Nanobody substitutions against a phage head-tail adapter protein

The surface covered by this nanobody lay on the phage head-tail adapter protein from Bacillales. It consisted of a strand with neighboring helices and loops, and it mixed aromatic side chains with acidic and basic ones. All structures and binding effects described here were computed, and none was measured.

The target sequence was: MNEILFFPVVTTTKDELNQVEISEDFTRQVFCEKESISQDEFFKAGQNGFKPKCVLIVHLLDYQEEQKAKYREKEYSIYRTYERDDEKIELYCEVKSGG

The starting nanobody was: QVQLVESGGGLVQAGGSLRLSCAASGRSGSFLGMGWYRQAPGKQRELVAAISDLGITSYGDFVKGRFTISRGNAKNTVYLQMNSLSVEDTAVYYCAAVRGYSIYPRPLRESEYKYWGQGTQVTVSS

Here is the predicted structure of the unmutated complex.
């Protein structure tokens, strides 16, 4: 693995009215690889309303069930994961414009 | 990292019932899918039933409503209730699993299951 991505770190605080505020900063750096989406995945995910862009592969122990990742300054939503038998996990990613 | 242990197999007369159980142990985490495959002598291994983390089930065509797959409350155990058994159901039944999650229903191919149990024999006598 010779690339990096950032996972969000979630911070919970309270405002002046004692209401909960949640912030996300993409600061937890891990090593990754990027792979293209297969034709099969593109078709199946598309049938379910997703527009997959890439697969990001990280070490299994670096993944803490995050739902987003930032790679090369672009934020991705993780809609599916797949644990491989070589202690890595595949993170199937789309870019959500409104999300 | 994950070990699957089957139980509940054995000898049963045609028309009878069995309940298979499969317990996963090892590292915690979500299972994208768990299920049962079977293999009779001289035949290819075939899907019996599978269940996703979201509870979506699928069955082999030969099941025809006779079997029901379910998950335990802890989601590291899967069950197969087999009713109306016939001699053609005689096979070794294997538990299979893979970790991950999906926010949409997605059928899994046999090759996508990474963990397999040692199998439990089901024998149906006439």
């Amino acid at each position: 693995m010779n690339e990096i991505l950032f996972f969000p770190v979630v911070t919970t605080t309270k405002d002046e009215l004692n209401q909960v505020e949640i912030s996300e900063d993409f600061t937890r750096q891990v090593f990754c690889e990027k792979e293209s989406i297969s034709q099969d995945e593109f078709f199946k995910a598309g049938q379910n309303g997703f527009k997959p862009k890439c697969v990001l592969i990280v070490h299994l122990l670096d993944y803490q069930e995050e739902q987003k990742a930032k790679y090369r300054e672009k934020e991705y939503s993780i809609y599916r994961t797949y644990e491989r038998d070589d202690e890595k996990i595949e993170l199937y990613c789309e870019v959500k414009s409104g999300g | 990292q994950v070990q699957l242990v089957e139980s509940g197999g054995g000898l049963v007369q045609a028309g009878g019932s069995l309940r298979l159980s499969c317990a996963a142990s090892g590292r915690s985490g979500s299972f994208l899918g768990m299920g049962w495959y079977r293999q009779a002598p001289g035949k290819q291994r075939e899907l019996v039933a599978a269940i996703s983390d979201l509870g979506i089930t699928s069955y082999g065509d030969f099941v025809k409503g006779r079997f029901t797959i379910s998950r335990g409350n802890a989601k590291n155990t899967v069950y197969l209730q087999m009713n109306s058994l016939s001699v053609e159901d005689t096979a070794v039944y294997y538990c299979a699993a893979v970790r991950g999650y999906s926010i949409y229903p997605r059928p899994l191919r046999e090759s996508e299951y990474k963990y397999w149990g040692q199998g439990t024999q089901v024998t149906v006598s006439s």

Residues were numbered sequentially along each chain, with no antibody numbering scheme. The binder's third hypervariable loop, CDR3, made backbone hydrogen bonds along the target strand running from Ile78 to Glu83, while its first loop, CDR1, reached toward target Leu60 and Glu83. Each variant was built on the running best and compared with it.

The first substitution was Ser30Phe in CDR1, where the serine only grazed target Glu65. The variant ranked lower and was set aside. It could not be placed reliably on the target, so the reason was uncertain, but a large nonpolar ring may have been a poor neighbor for a carboxylate.

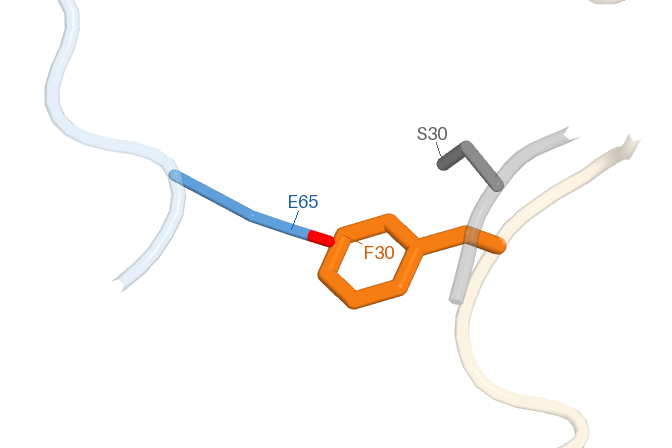
Ser30Phe is laid onto the earlier design's pose, with the old side chain in gray, the new one in orange and target Glu65 in blue. Each close-up shows one of several predicted models, with close polar atoms joined by dashes; the text goes by what most predictions agree on, which may be fewer bonds.

Lys114Arg changed a CDR3 lysine that rested against target Tyr82. The calculation favored it, and it became the running best. The arginine lay against target Asp85, and elsewhere binder Arg109 no longer sat near the similarly charged target Lys44. The broad guanidinium group may have suited this acidic spot, and reduced repulsion may also have contributed.

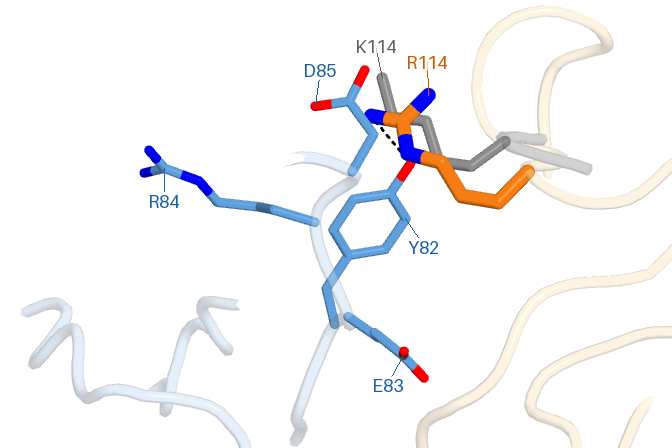
Lys114Arg is shown with target Tyr82, Glu83, Arg84 and Asp85.

Arg99Tyr replaced a CDR3 residue that leaned on target Glu83 and was hydrogen-bonded to it, backbone to backbone. This variant was expected to be a weaker binder and was dropped. No dependable pose emerged. Losing a positive charge beside the glutamate may have been costly in this particular design.

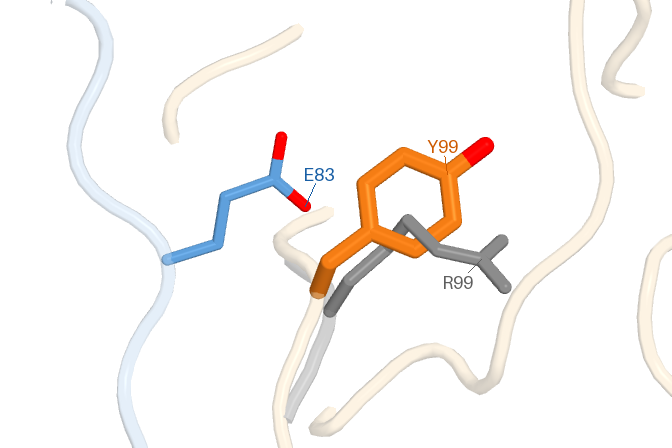
Arg99Tyr is shown beside target Glu83.

In CDR1, Arg27Gln altered an arginine that formed a salt bridge with target Glu83. The substitution was predicted to be harmful and was not kept. Its contacts were left uncertain, but a neutral amide cannot form a salt bridge, which was a plausible cause.

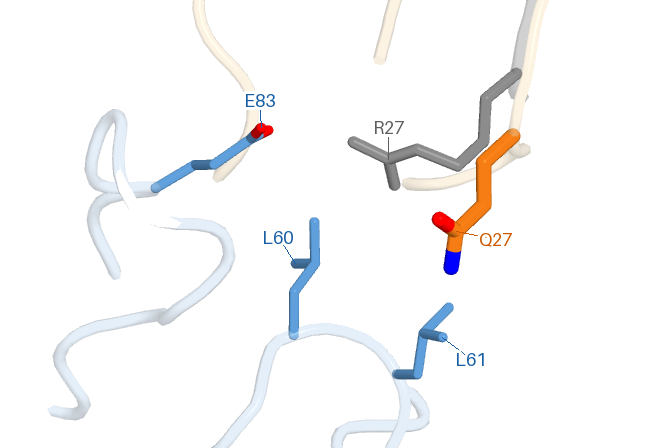
Arg27Gln appears with target Leu60, Leu61 and Glu83.

Leu32Phe enlarged a CDR1 side chain that lightly brushed target Tyr82 and Thr81. The variant ranked far lower and was discarded. It had no trustworthy pose, and such faint contacts did not explain so large a loss. Perhaps the ring disturbed the packing of the binder's own loops.

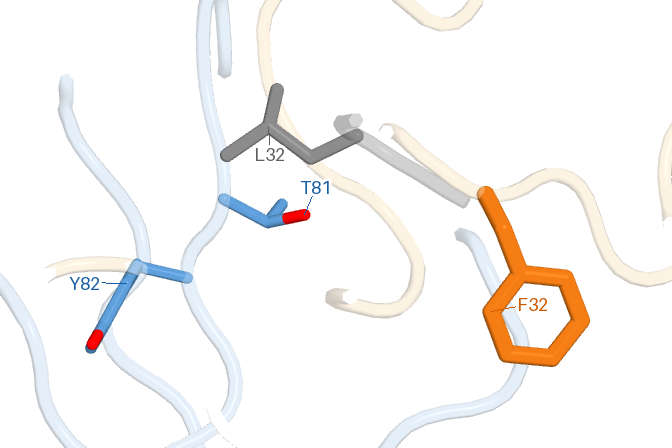
Leu32Phe is laid onto the earlier design's pose near target Thr81 and Tyr82.

Tyr104Val changed a CDR3 tyrosine that hydrogen-bonded to target Glu41 and nestled among target Ala45, Asn48, Phe50 and Tyr79. It was disfavored by the calculation, and the tyrosine stayed. The new arrangement was unresolved, but valine, short and without a hydroxyl, probably could neither fill that space nor bond to the glutamate.

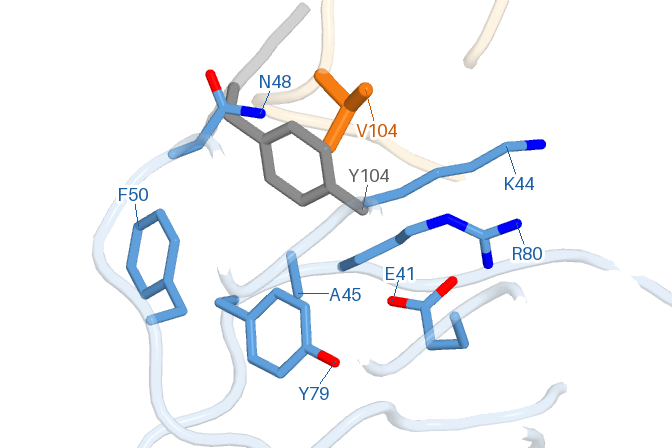
Tyr104Val is shown among target Glu41, Ala45, Asn48, Phe50 and Tyr79.

Arg114Gln exchanged the recently introduced arginine, which lay against target Asp85. The result was expected to be a much weaker binder, so arginine was retained. No reliable complex was obtained. Since both lysine and arginine ranked above glutamine, positive charge seemed to matter near this acidic part of the target.

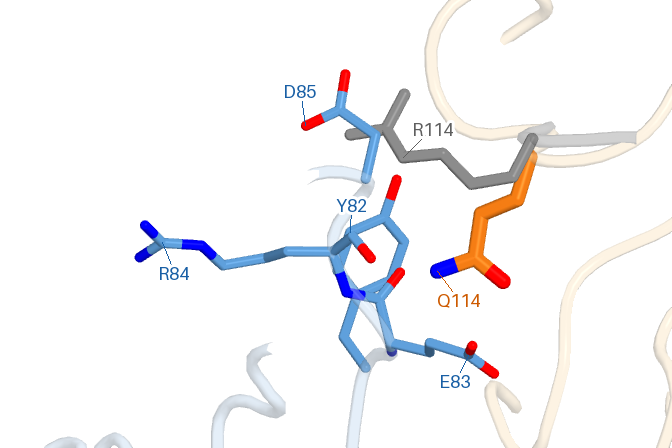
Arg114Gln is laid onto the earlier design's pose beside target Tyr82, Glu83, Arg84 and Asp85.

Arg99His returned to the arginine that touched target Glu83 and paired with its backbone. The variant ranked lower, leaving the running best unchanged. Its position on the target was unclear. Histidine is shorter than arginine and mostly neutral, so, like tyrosine, it may have given up a useful attraction.

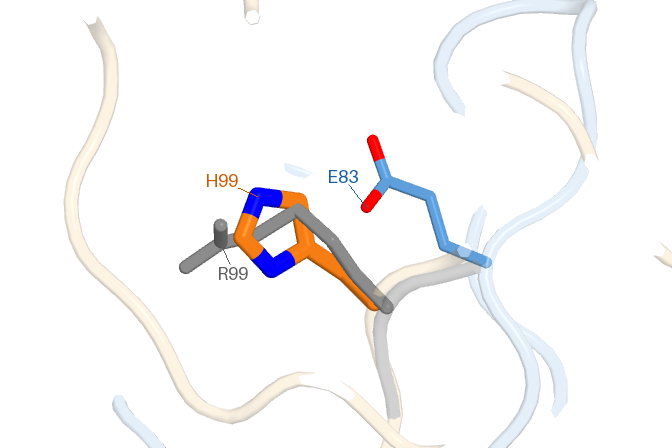
Arg99His is shown next to target Glu83.

Tyr104Met put a flexible chain in place of the ring that sat against target Ala45, Asn48, Phe50 and Tyr79 and bonded to Glu41. The calculation strongly disfavored it, and it was dropped without a credible pose. Taken with valine, this suggested that hydrophobicity alone was insufficient, and that the site called for the ring, the hydroxyl or both.

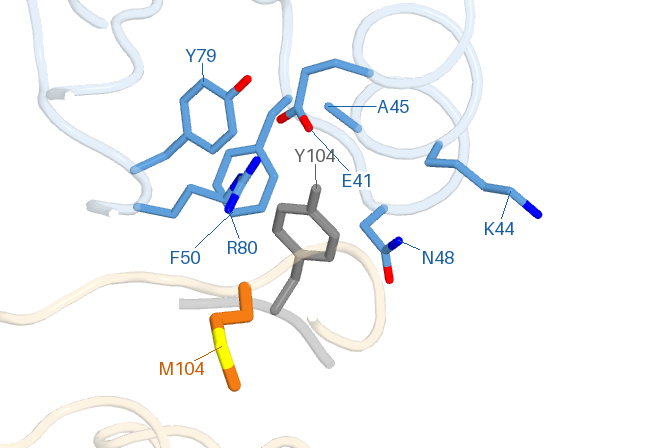
Tyr104Met appears among target Glu41, Ala45, Asn48, Phe50 and Tyr79.

Tyr101Glu and Ser102Glu came together in CDR3. The tyrosine had rested on target Thr81, bonded to it through its own backbone, and bonded to the backbone of target Ile78, while the serine had touched target Arg80. The pair ranked far lower and was not kept. No convincing pose was found. Losing the ring or pressing carboxylates against the strand could have been responsible, but the effects of the two substitutions could not be separated.

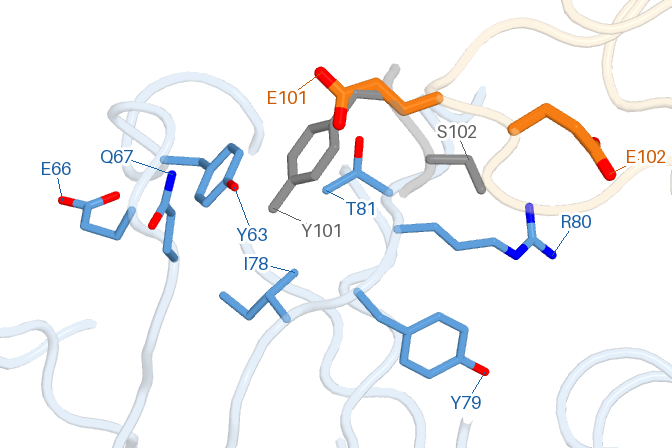
Tyr101Glu and Ser102Glu are shown with target Tyr63, Ile78, Tyr79, Arg80 and Thr81.

Ile103Lys changed a CDR3 isoleucine that lay against target Phe50 and Tyr79 and paired with the backbone of Tyr79. The variant was expected to be a much stronger binder and became the running best. Lysine preserved those contacts and added a hydrogen bond to the backbone of target Ile78. Its methylene chain probably stood in for isoleucine against the rings while offering a polar tip. Elsewhere, binder Tyr115 met target Glu83, and binder Arg27 traded its salt bridge with that glutamate for hydrogen bonds to the backbone of target Leu60 and Tyr63.

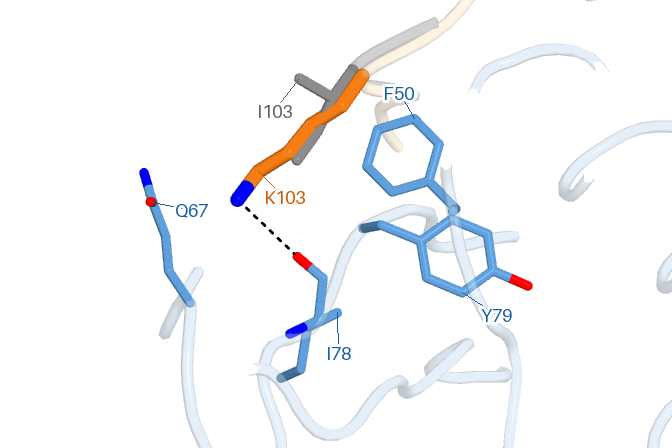
Ile103Lys is shown with target Phe50, Gln67, Ile78 and Tyr79.

Arg99Tyr was then made on this new background, where the arginine still touched target Glu83 and paired with its backbone. It was predicted to be harmless but brought no gain, and was not adopted. Tyrosine stayed against Glu83 without the backbone bond, binder Arg114 bonded to that backbone instead, and binder Val98 left target Tyr82. The interface may now have had enough support elsewhere to absorb a previously harmful change.

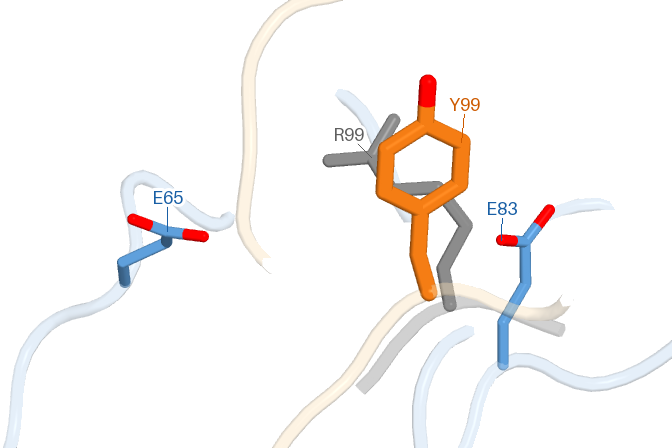
Arg99Tyr appears with target Glu65 and Glu83.

Arg27Ala trimmed the side chain that now bonded to the backbone of target Leu60 and Tyr63 and touched Leu60 and Leu61. The variant ranked about the same, and the running best stood. Alanine made no lasting target contact, and binder Arg99 lost its backbone pairing with target Glu83. With its salt bridge already gone, Arg27 apparently mattered less than when glutamine had replaced it.

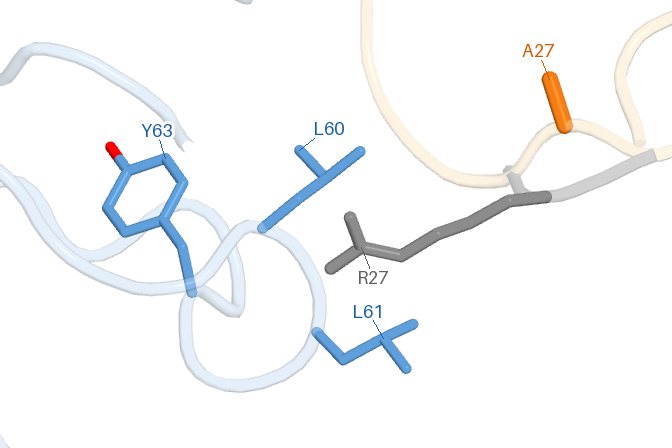
Arg27Ala is shown near target Leu60, Leu61 and Tyr63.

Tyr101Phe removed the hydroxyl from a residue that lay on target Thr81 and hydrogen-bonded to target Tyr63 and the backbone of Ile78. The substitution was predicted to be helpful and was carried forward. Phenylalanine retained the bonds from its backbone to Thr81 and settled against target Gln67, Ile78, Tyr79, Arg80 and Thr81. Without the hydroxyl, the ring probably fitted more closely along the strand. Contacts also shifted at target Glu83, where binder Arg114 gained packing and a hydrogen bond, while binder Arg99 exchanged its packing and backbone pairing for a different bond from its backbone.

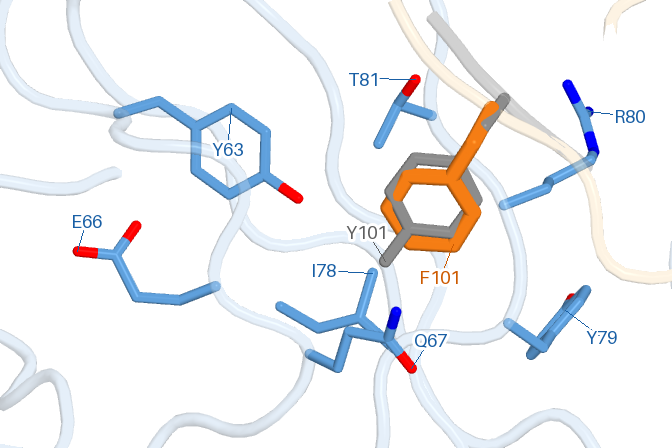
Tyr101Phe is shown with target Tyr63, Gln67 and the strand from Ile78 to Thr81.

Ser28Asn altered a CDR1 serine with no persistent target contact. The calculation neither favored nor disfavored it, and serine remained. Asparagine only skimmed target Glu65, so the position was probably too peripheral for a modest polar exchange to matter.

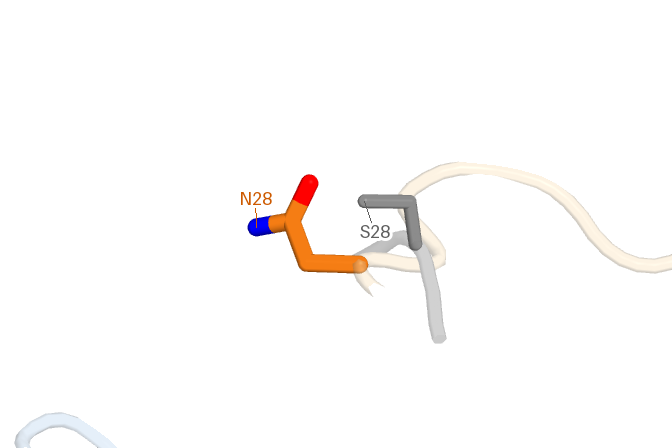
Ser28Asn is shown with no target residue close enough to be drawn.

Arg27Trp and Arg106Tyr were made together. Binder Arg27 had only glancing contact with target Leu60, Leu61 and Tyr63, while Arg106 in CDR3 pressed against the similarly charged target Arg80. The variant ranked far higher and became the running best. Tryptophan lay against target Gln64 and Glu65, and tyrosine kept the contact with Arg80. Binder Tyr104 gained a hydrogen bond to Arg80, binder Arg99 bonded to the backbone of target Tyr63, and binder Phe101 reached Glu65. Both added packing and relief of repulsion were plausible causes, though neither substitution was tested alone.

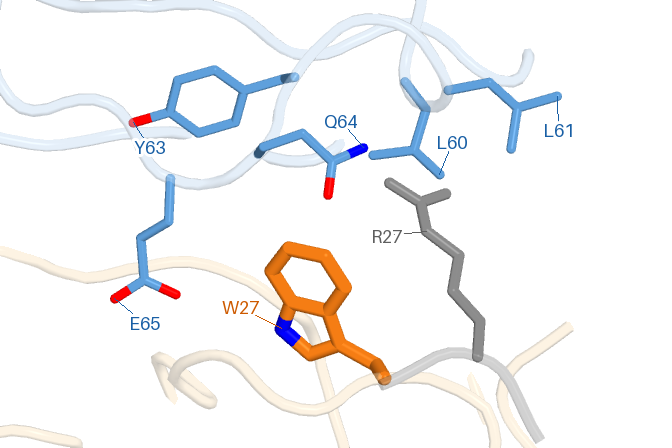
Arg27Trp is shown with target Leu60, Leu61, Tyr63, Gln64 and Glu65.

That variant was the overall best. It carried Arg27Trp, Tyr101Phe, Ile103Lys, Arg106Tyr and Lys114Arg, had a confidently modelled interface, and was expected to be a much stronger binder than the starting nanobody.

Its sequence was: QVQLVESGGGLVQAGGSLRLSCAASGWSGSFLGMGWYRQAPGKQRELVAAISDLGITSYGDFVKGRFTISRGNAKNTVYLQMNSLSVEDTAVYYCAAVRGFSKYPYPLRESEYRYWGQGTQVTVSS

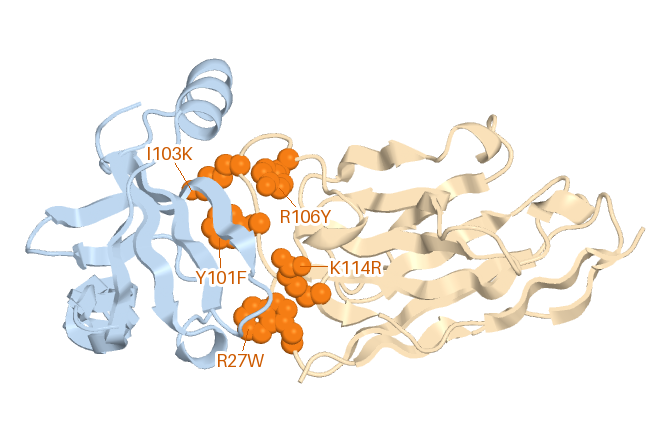
The whole final complex is shown with the target in pale blue, the binder in pale orange and the side chains that differ from the start as orange spheres.

For this target, the predictions favored a CDR3 whose backbone bonded along target Tyr79, Thr81 and Glu83 through binder positions 103, 101 and 99. They preferred a plain aromatic ring at binder position 101, a long chain with a charged tip at 103, and tyrosine at 104, between target Glu41 and the nearby aromatic residues. Binder position 114 called for a positive charge, best supplied by arginine, near target Glu83 and Asp85. Arginine was the safest choice at 99, and aromatic residues at 27 and 106 were favored as a pair.

The predictions argued against phenylalanine at binder positions 30 and 32, valine or methionine at 104, neutral glutamine at 114, and glutamates together at 101 and 102. They also discouraged removing positive charge near target Glu83 until the rest of the interface was better supported.